Engineer: The target is cytochrome c from Oxalobacteraceae: MINLNKLMQKLVLAALALSAQAVLAQDTLEAGKKLFTESAVPACALCHRLKHADAAGEIGPVLDELRPDAAQVEKAIRNGIGQMPAFTTLSESDIKLLAKYVSEVAGK

The starting nanobody, numbered sequentially along its chain, is: QLQLVESGGGLVQAGGSMRLSCAASGSISNYIMGWHRQAPGKQRELVAAIWGGFYSYDDSVKGRFTISRDNTKNTVYLQMNSLKVEDTAVYYCARRDNGGALEKYWGQGTQVTVSS

Structure prediction before any mutation:
């Protein structure tokens, strides 16, 4: 015989787990957006247009049109290119998060 | 007004190769240059883009197509190898300006037809 209280607990725990996964995915996108718009110096959004970040920069290439993959984004952040400086004060985890964010949202 | 003129299209057998050129009437430096294509009854889709040594390709053409440019001639190229019937489309060259209005200049297109 199934205990009704135990079944209700399992259903609640399953619902909480699904909600936590959705919250974590949203937090990852929000963390990438924050890096892009606020934490990098200079902010990526000052130079680049990227729709997901509400970024309207006009100096660098439009990222929604270029659609770089994560490896290309990391290379640009680490080494700089032309008027884009190398971002030597970003941690490796911040660089990887920013690269993942840009590559996943560009052109979407 | 910037003009983009595509050339090099035509009829080719499946498995063959073709090179498209896009001559610009003005500078292509510091702009994203791209090739797009539109097959009959389909929406125009990005095929390849190039900026400052950076490239992207649609998954359907990776390993078969190569975008390149010559800034001194204001010309962009698309080398197409191992052509498939599914690559049949009108191919358009485009330049994306960096401005807030997101202006994109288009060529008139060149037809590529891949026969089996």
């Amino acid at each position: 015989m199934i205990n009704l209280n135990k079944l209700m607990q399992k259903l609640v725990l399953a619902a909480l787990a699904l909600s936590a996964q959705a919250v974590l995915a949203q937090d990852t996108l929000e963390a990438g957006k924050k890096l892009f718009t606020e934490s990098a110096v200079p902010a990526c959004a000052l130079c680049h247009r990227l729709k997901h970040a509400d970024a309207a920069g006009e100096i660098g290439p439009v990222l929604d049109e270029l659609r770089p993959d994560a490896a290309q984004v990391e290379k640009a952040i680490r080494n700089g290119i032309g008027q884009m400086p190398a971002f030597t004060t970003l941690s490796e985890s911040d660089i990887k998060l920013l690269a993942k964010y840009v590559s996943e949202v560009a052109g979407k | 007004q910037l003009q983009l003129v595509e050339s090099g299209g035509g009829l080719v057998q499946a498995g063959g190769s073709m090179r498209l050129s896009c001559a610009a009437s003005g500078s292509i430096s510091n702009y994203i240059m791209g090739w797009h294509r539109q097959a009959p009854g389909k929406q125009r889709e990005l095929v390849a883009a190039i900026w400052g040594g950076f490239y992207s390709y649609d998954d359907s053409v990776k390993g078969r197509f190569t975008i390149s440019r010559d800034n001194t001639k204001n010309t962009v190229y698309l080398q197409m190898n191992s052509l498939k019937v599914e690559d049949t489309a009108v191919y358009y060259c485009a330049r994306r300006d960096n401005g807030g209005a997101l202006e994109k200049y288009w060529g008139q297109g060149t037809q590529v037809t891949v026969s089996s």

Analyst: All structures and outcomes here come from computation, not experiment.

Engineer: The binder's Leu102, in CDR3, rests against the target's Arg49. Is the Leu102Arg variant a stronger binder?

Analyst: No, it's predicted to be weaker. No reliable pose emerges, so repulsion from Arg49 in this version of the loop is only a guess.

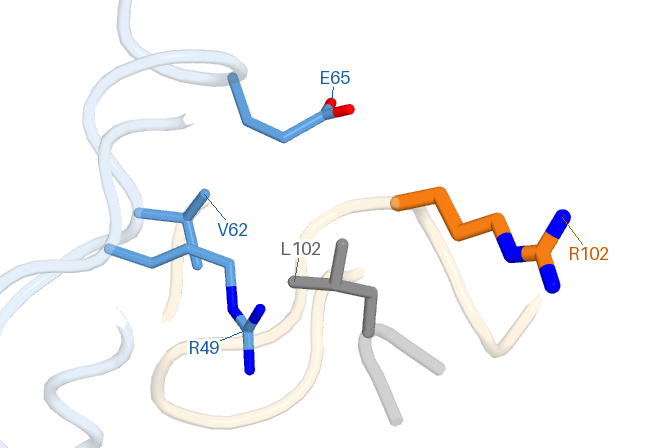
Leu102Arg overlaid on the earlier pose, with the old side chain gray, the new one orange, and target Arg49, Val62 and Glu65 blue. Only one of the repeated predictions is pictured each time, with dashes for its possible hydrogen bonds; a bond that most other predictions lack is treated as absent in the text.

Engineer: Asn98 in CDR3 skims the target loop from Glu58 to Val62. Does Asn98Tyr help or hurt?

Analyst: It hurts predicted binding. The new contacts are uncertain, but the ring may be too bulky so near that loop.

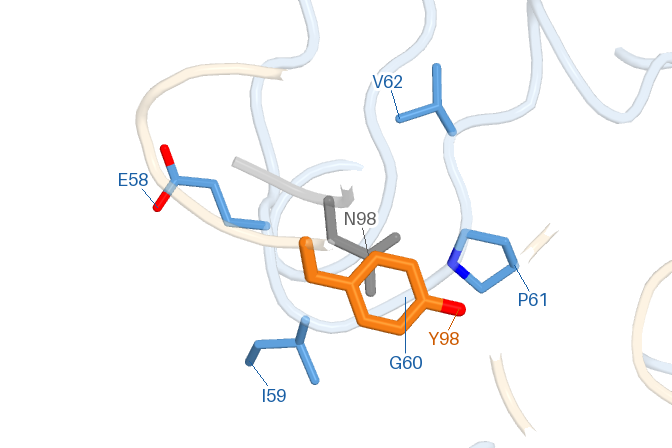
Asn98Tyr beside target residues Glu58 through Val62.

Engineer: Back to the binder's Leu102, against target Arg49. Should Leu102Trp be avoided?

Analyst: Yes, modelled binding drops. The variant can't be placed reliably; perhaps a rigid indole doesn't fit where leucine does.

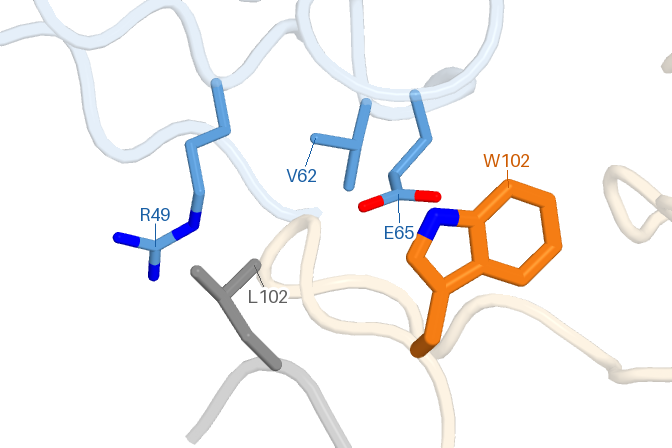
Leu102Trp overlaid near target Arg49, Val62 and Glu65.

Engineer: Phe54 in CDR2 nestles against the target's Gln72, Ala76 and Ile81. Is the Phe54Tyr variant a stronger binder?

Analyst: No, it's expected to be weaker. Its pose is unresolved, but the replacement adds only a hydroxyl, which may be costly to bury against a largely nonpolar patch.

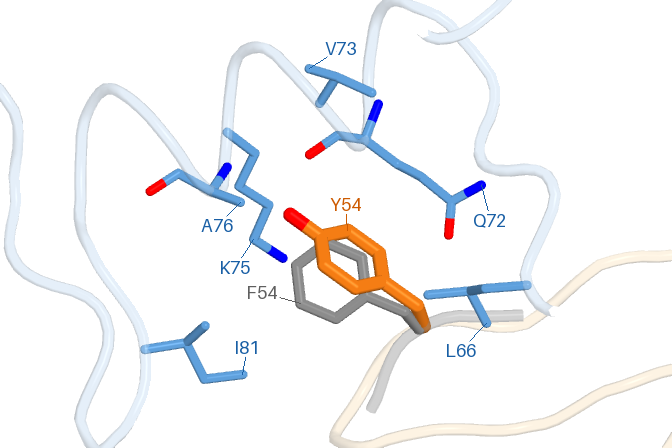
Phe54Tyr overlaid near target Leu66, Gln72, Ala76 and Ile81.

Engineer: Ser56 in CDR2 hydrogen-bonds to the backbone of target Leu66. Does Ser56Glu help or hurt?

Analyst: It hurts, by the prediction, and leaves no dependable pose. Glutamate is longer and lacks serine's hydroxyl donor, so it probably can't keep that bond.

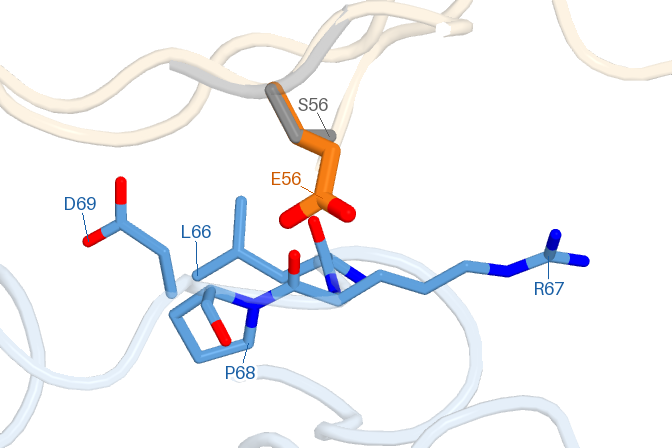
Ser56Glu overlaid near target Leu66, Arg67, Pro68 and Asp69.

Engineer: Gly52 in CDR2 only grazes the target's Ile81. Should Gly52Asp be avoided?

Analyst: No, it boosts predicted binding and becomes the baseline, the design to beat. Asp52 packs against Ile81, so the gain plausibly comes from added contact where glycine has no side chain.

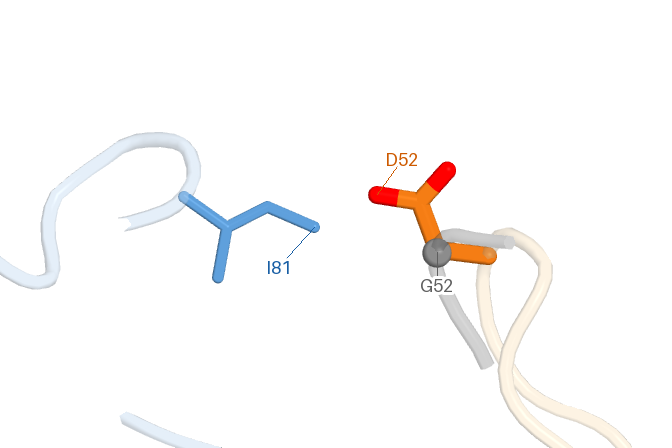
Gly52Asp beside target Ile81.

Engineer: Its neighbour Trp51 lies against the target's Pro61, Leu66 and Ile81. Is the Trp51Ile variant a stronger binder?

Analyst: No, it's predicted to be far weaker than the baseline. There's no trustworthy pose, but isoleucine is probably too small to span those nonpolar residues.

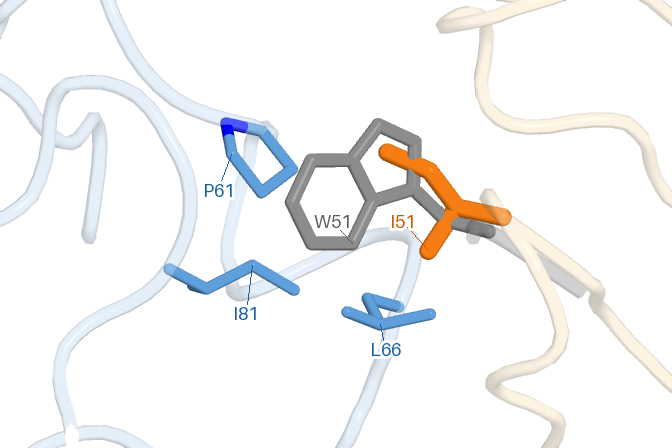
Trp51Ile overlaid near target Pro61, Leu66 and Ile81.

Engineer: Gly100 in CDR3 hydrogen-bonds through its backbone to target Glu58. Does Gly100Pro help or hurt?

Analyst: It helps in the model and joins Gly52Asp in the baseline. Pro100 trades that bond for packing against Glu58. Binder Asn98 gains a hydrogen bond to the target's Gly60 backbone, and the binder's Gly99 backbone gains one to target Arg49. Losing a flexible glycine may settle the loop.

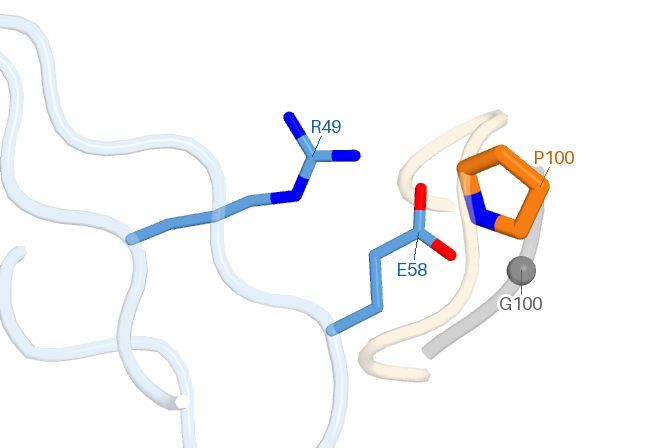
Gly100Pro beside target Arg49 and Glu58.

Engineer: Arg96 in CDR3 leans on the target's Glu65 and forms a salt bridge with it. Should Arg96Gly be avoided?

Analyst: Yes, computed binding drops sharply. The pose is uncertain, but glycine can't supply the charge pairing, which is the likely cost.

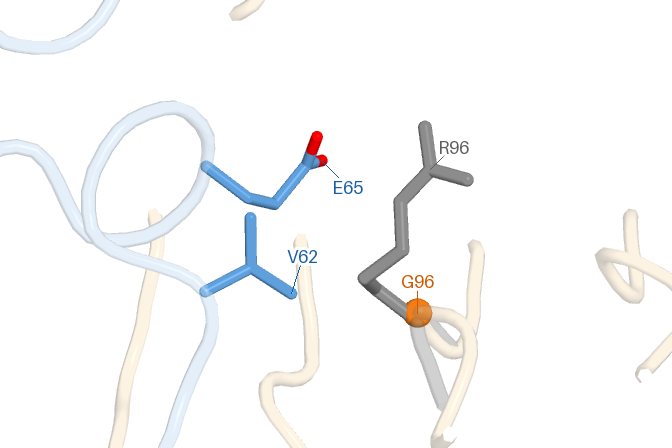
Arg96Gly overlaid near target Val62 and Glu65.

Engineer: Tyr55 in CDR2 uses its backbone to hydrogen-bond with target Gln72. Is the Tyr55Thr variant a stronger binder?

Analyst: No, it's modelled as much weaker. Thr55 keeps that bond, while binder Asn98 loses its bond to target Gly60. The local contacts don't explain so large a drop.

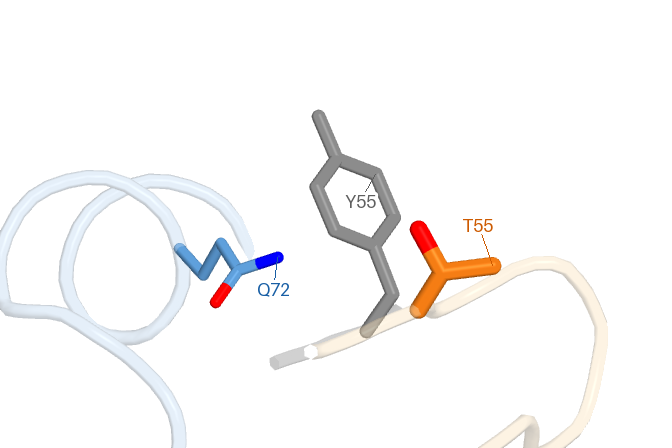
Tyr55Thr beside target Gln72.

Engineer: Ile32 in CDR1 touches the target's Pro61, Val62, Glu65 and Leu66. Does Ile32Leu help or hurt?

Analyst: It helps predicted binding and enters the baseline. Leu32 keeps all those partners except Pro61. Binder Leu46 now packs against Glu65, where Arg96 keeps only its salt bridge. The binder's Gly99 backbone switches its bond from target Arg49 to the Glu58 backbone, and Asn98 lets go of target Gly60. The different branching may seat the binder better, even though Arg96 ends up near the like-charged Arg49.

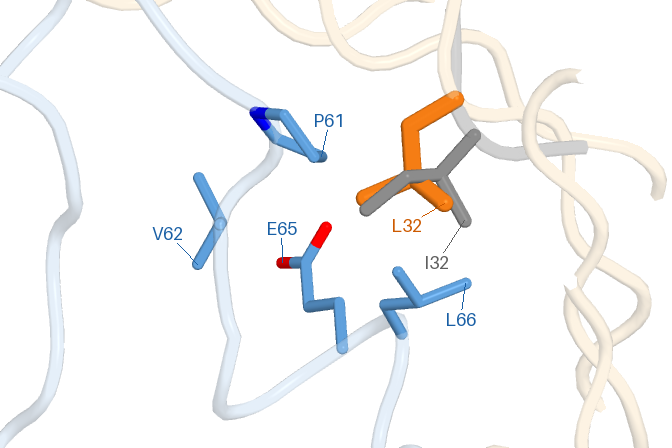
Ile32Leu among target Pro61, Val62, Glu65 and Leu66.

Engineer: The binder's Leu32 now sits on target Val62, Glu65 and Leu66. Should Leu32Met be avoided?

Analyst: Yes, expected binding falls steeply. No clear pose results, but this spot may need a compact, branched side chain over a longer, flexible one.

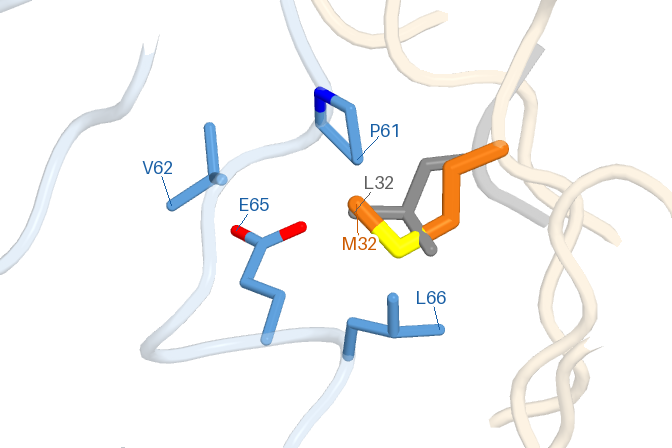
Leu32Met among target Pro61, Val62, Glu65 and Leu66.

Engineer: In this baseline, binder Leu102 contacts the target's Arg49, Glu58 and Val62. Is the Leu102Gly variant a stronger binder?

Analyst: No, it's predicted to be far weaker. Gly102 makes no lasting contact, and binder Asn98 loses the hydrogen bond it has in the baseline to the target's Ile59 backbone. A side chain here probably braces CDR3 against the target.

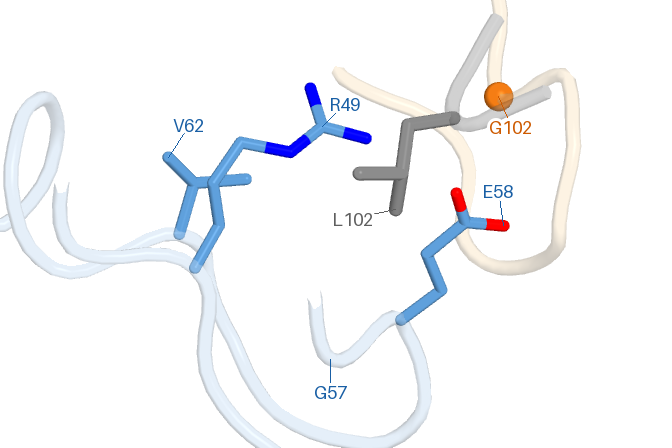
Leu102Gly beside target Arg49, Gly57, Glu58 and Val62.

Engineer: Binder Arg96 pairs with target Glu65, touches Val62 and lies near Arg49. Does Arg96Asp help or hurt?

Analyst: It hurts badly in the model. Asp96 puts a negative charge against Glu65, likely turning attraction into repulsion. Binder Leu32 loses Val62, and Leu46 loses Glu65. Binder Asn98 swaps its Ile59 bond for bonds to target Arg49 and the Gly57 backbone, apparently too little compensation.

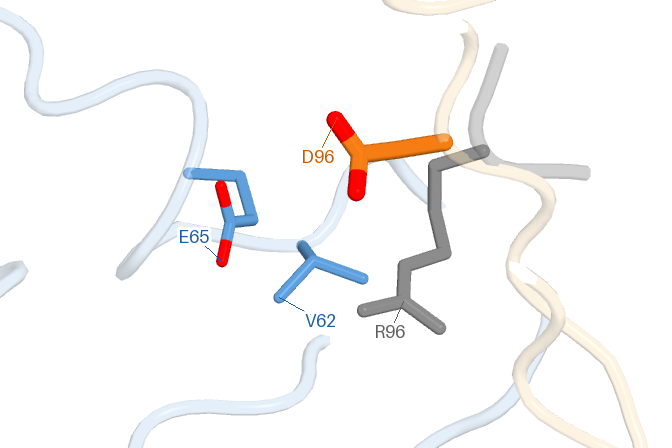
Arg96Asp beside target Val62 and Glu65.

Engineer: By this round, binder Pro100 only brushes target Glu58. Should Pro100Asn be avoided?

Analyst: Not necessarily; it's predicted to be neutral, so proline stays. Asn100 is just as loosely engaged. The binder's Ala101 backbone gains a hydrogen bond to Glu58 while Asn98 loses its bond to target Ile59, perhaps an even trade.

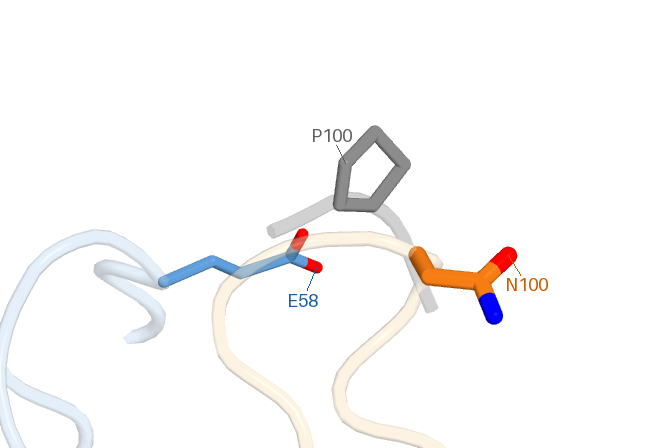
Pro100Asn beside target Glu58.

Engineer: Starting from that same light contact between Pro100 and target Glu58, is the Pro100Arg variant a stronger binder?

Analyst: No, it's expected to bind about as well, and the baseline stands. Arg100 forms no salt bridge and hardly reaches Glu58, though the binder's Ala101 backbone again bonds to it. The earlier gain may owe more to replacing glycine than to proline itself.

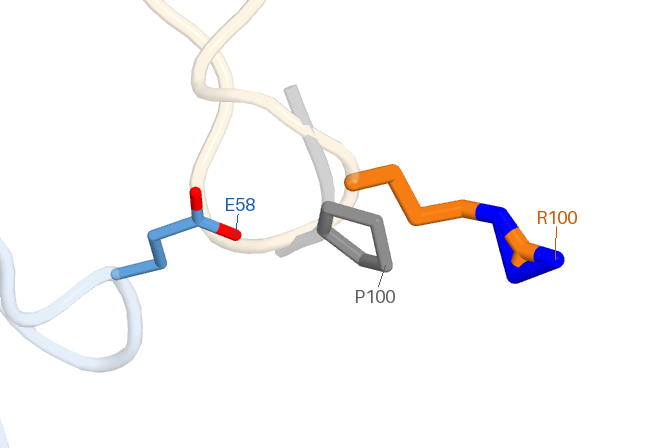
Pro100Arg beside target Glu58.

Engineer: The binder's Ala49, in CDR2, makes faint contact with target Glu65 and Leu66. Does Ala49Asn help or hurt?

Analyst: It hurts computed binding greatly. Asn49 hydrogen-bonds to the Glu65 backbone, and binder Arg96 packs against Glu65, clear of target Arg49. But binder Leu32 loses Val62 and Leu46 loses Glu65, suggesting that the larger residue disrupts packing worth more than its new bond.

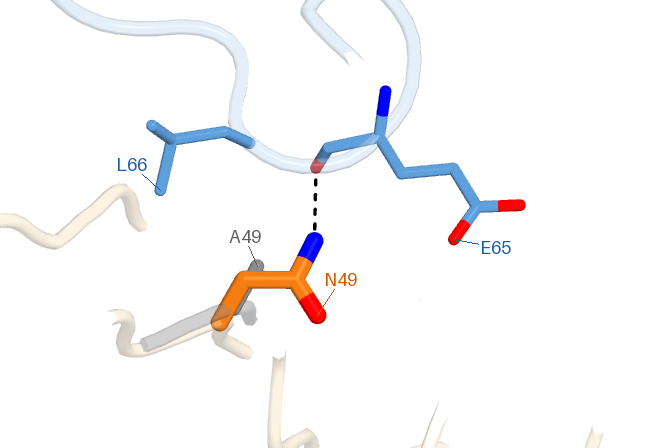
Ala49Asn beside target Glu65 and Leu66.

Engineer: Return to binder Tyr55, with its backbone bond to target Gln72. Should Tyr55Asp be avoided?

Analyst: Yes, predicted binding drops heavily. The bond survives, but binder Leu32, Trp51 and Ser56 lose packing against target Val62, Leu66 and Arg67, respectively. Together with the threonine result, this suggests the tyrosine supports the shape of the binding surface.

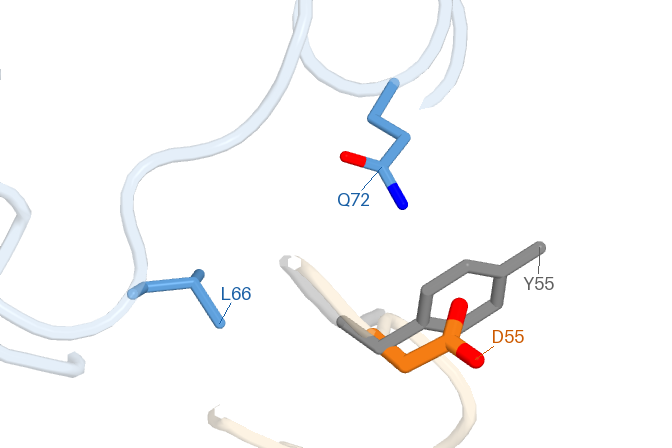
Tyr55Asp beside target Leu66 and Gln72.

Engineer: Binder Leu102 still rests on target Arg49, Glu58 and Val62. On the current baseline, is the Leu102Arg variant a stronger binder?

Analyst: No, it's modelled to bind about as well, so leucine stays. Arg102 keeps that packing and hydrogen-bonds to the target's Gly57 and Gly60 backbones, possibly offsetting repulsion from nearby Arg49. Binder Pro100 gains packing against Glu58, while Asn98 loses its bond to target Ile59. The same replacement hurts in the first round, so its effect seems to depend on the surrounding residues.

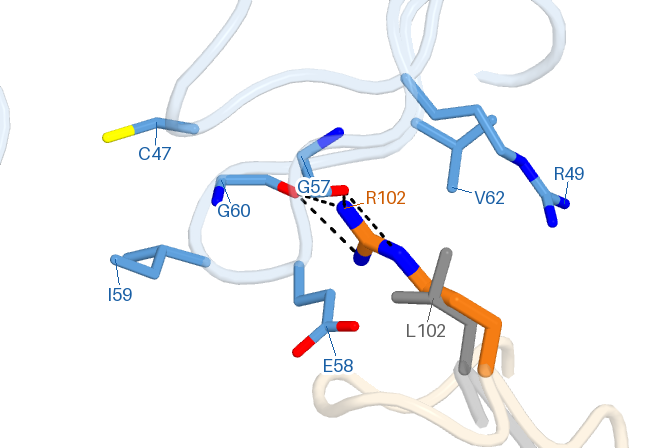
Leu102Arg among target Arg49, Gly57, Glu58, Gly60 and Val62.

Engineer: Which design comes out best overall?

Analyst: Gly52Asp+Gly100Pro+Ile32Leu, which has a confidently modelled interface and is predicted to bind far better than the start: QLQLVESGGGLVQAGGSMRLSCAASGSISNYLMGWHRQAPGKQRELVAAIWDGFYSYDDSVKGRFTISRDNTKNTVYLQMNSLKVEDTAVYYCARRDNGPALEKYWGQGTQVTVSS

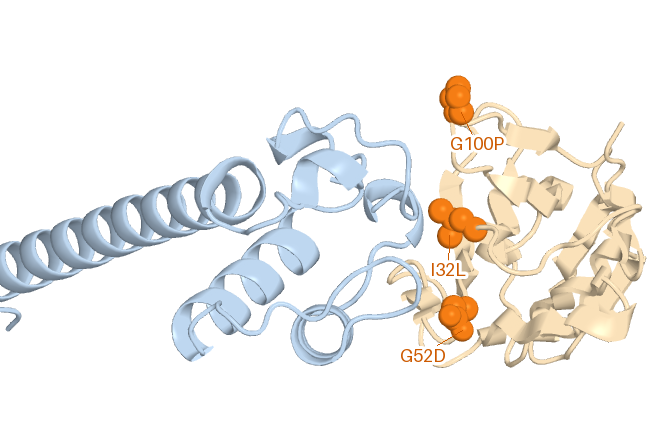
The final complex, with the target pale blue, the binder pale orange, and side chains that differ from the start as orange spheres.

Engineer: What does this target want from a binder?

Analyst: The predictions favor closely fitted nonpolar side chains over the target's Pro61, Val62, Leu66, Ala76 and Ile81. On the binder, that means leucine at 32, tryptophan at 51 and phenylalanine at 54, with Asp52 adding contact at Ile81. They also favor positive charge facing target Glu65, which forms salt bridges with binder Arg96 and the untested Lys104.

Around that core, they favor a small residue at binder position 49, tyrosine at 55, and serine at 56 to bond with the target backbone. In CDR3, position 102 needs a side chain that packs as leucine does, while 100 accepts proline, asparagine or arginine.

They argue against removing or reversing the charge at 96, shrinking 51, 55 or 102, and enlarging 49, 56 or 98. Methionine at 32, tyrosine at 54 and tryptophan at 102 also lower predicted binding.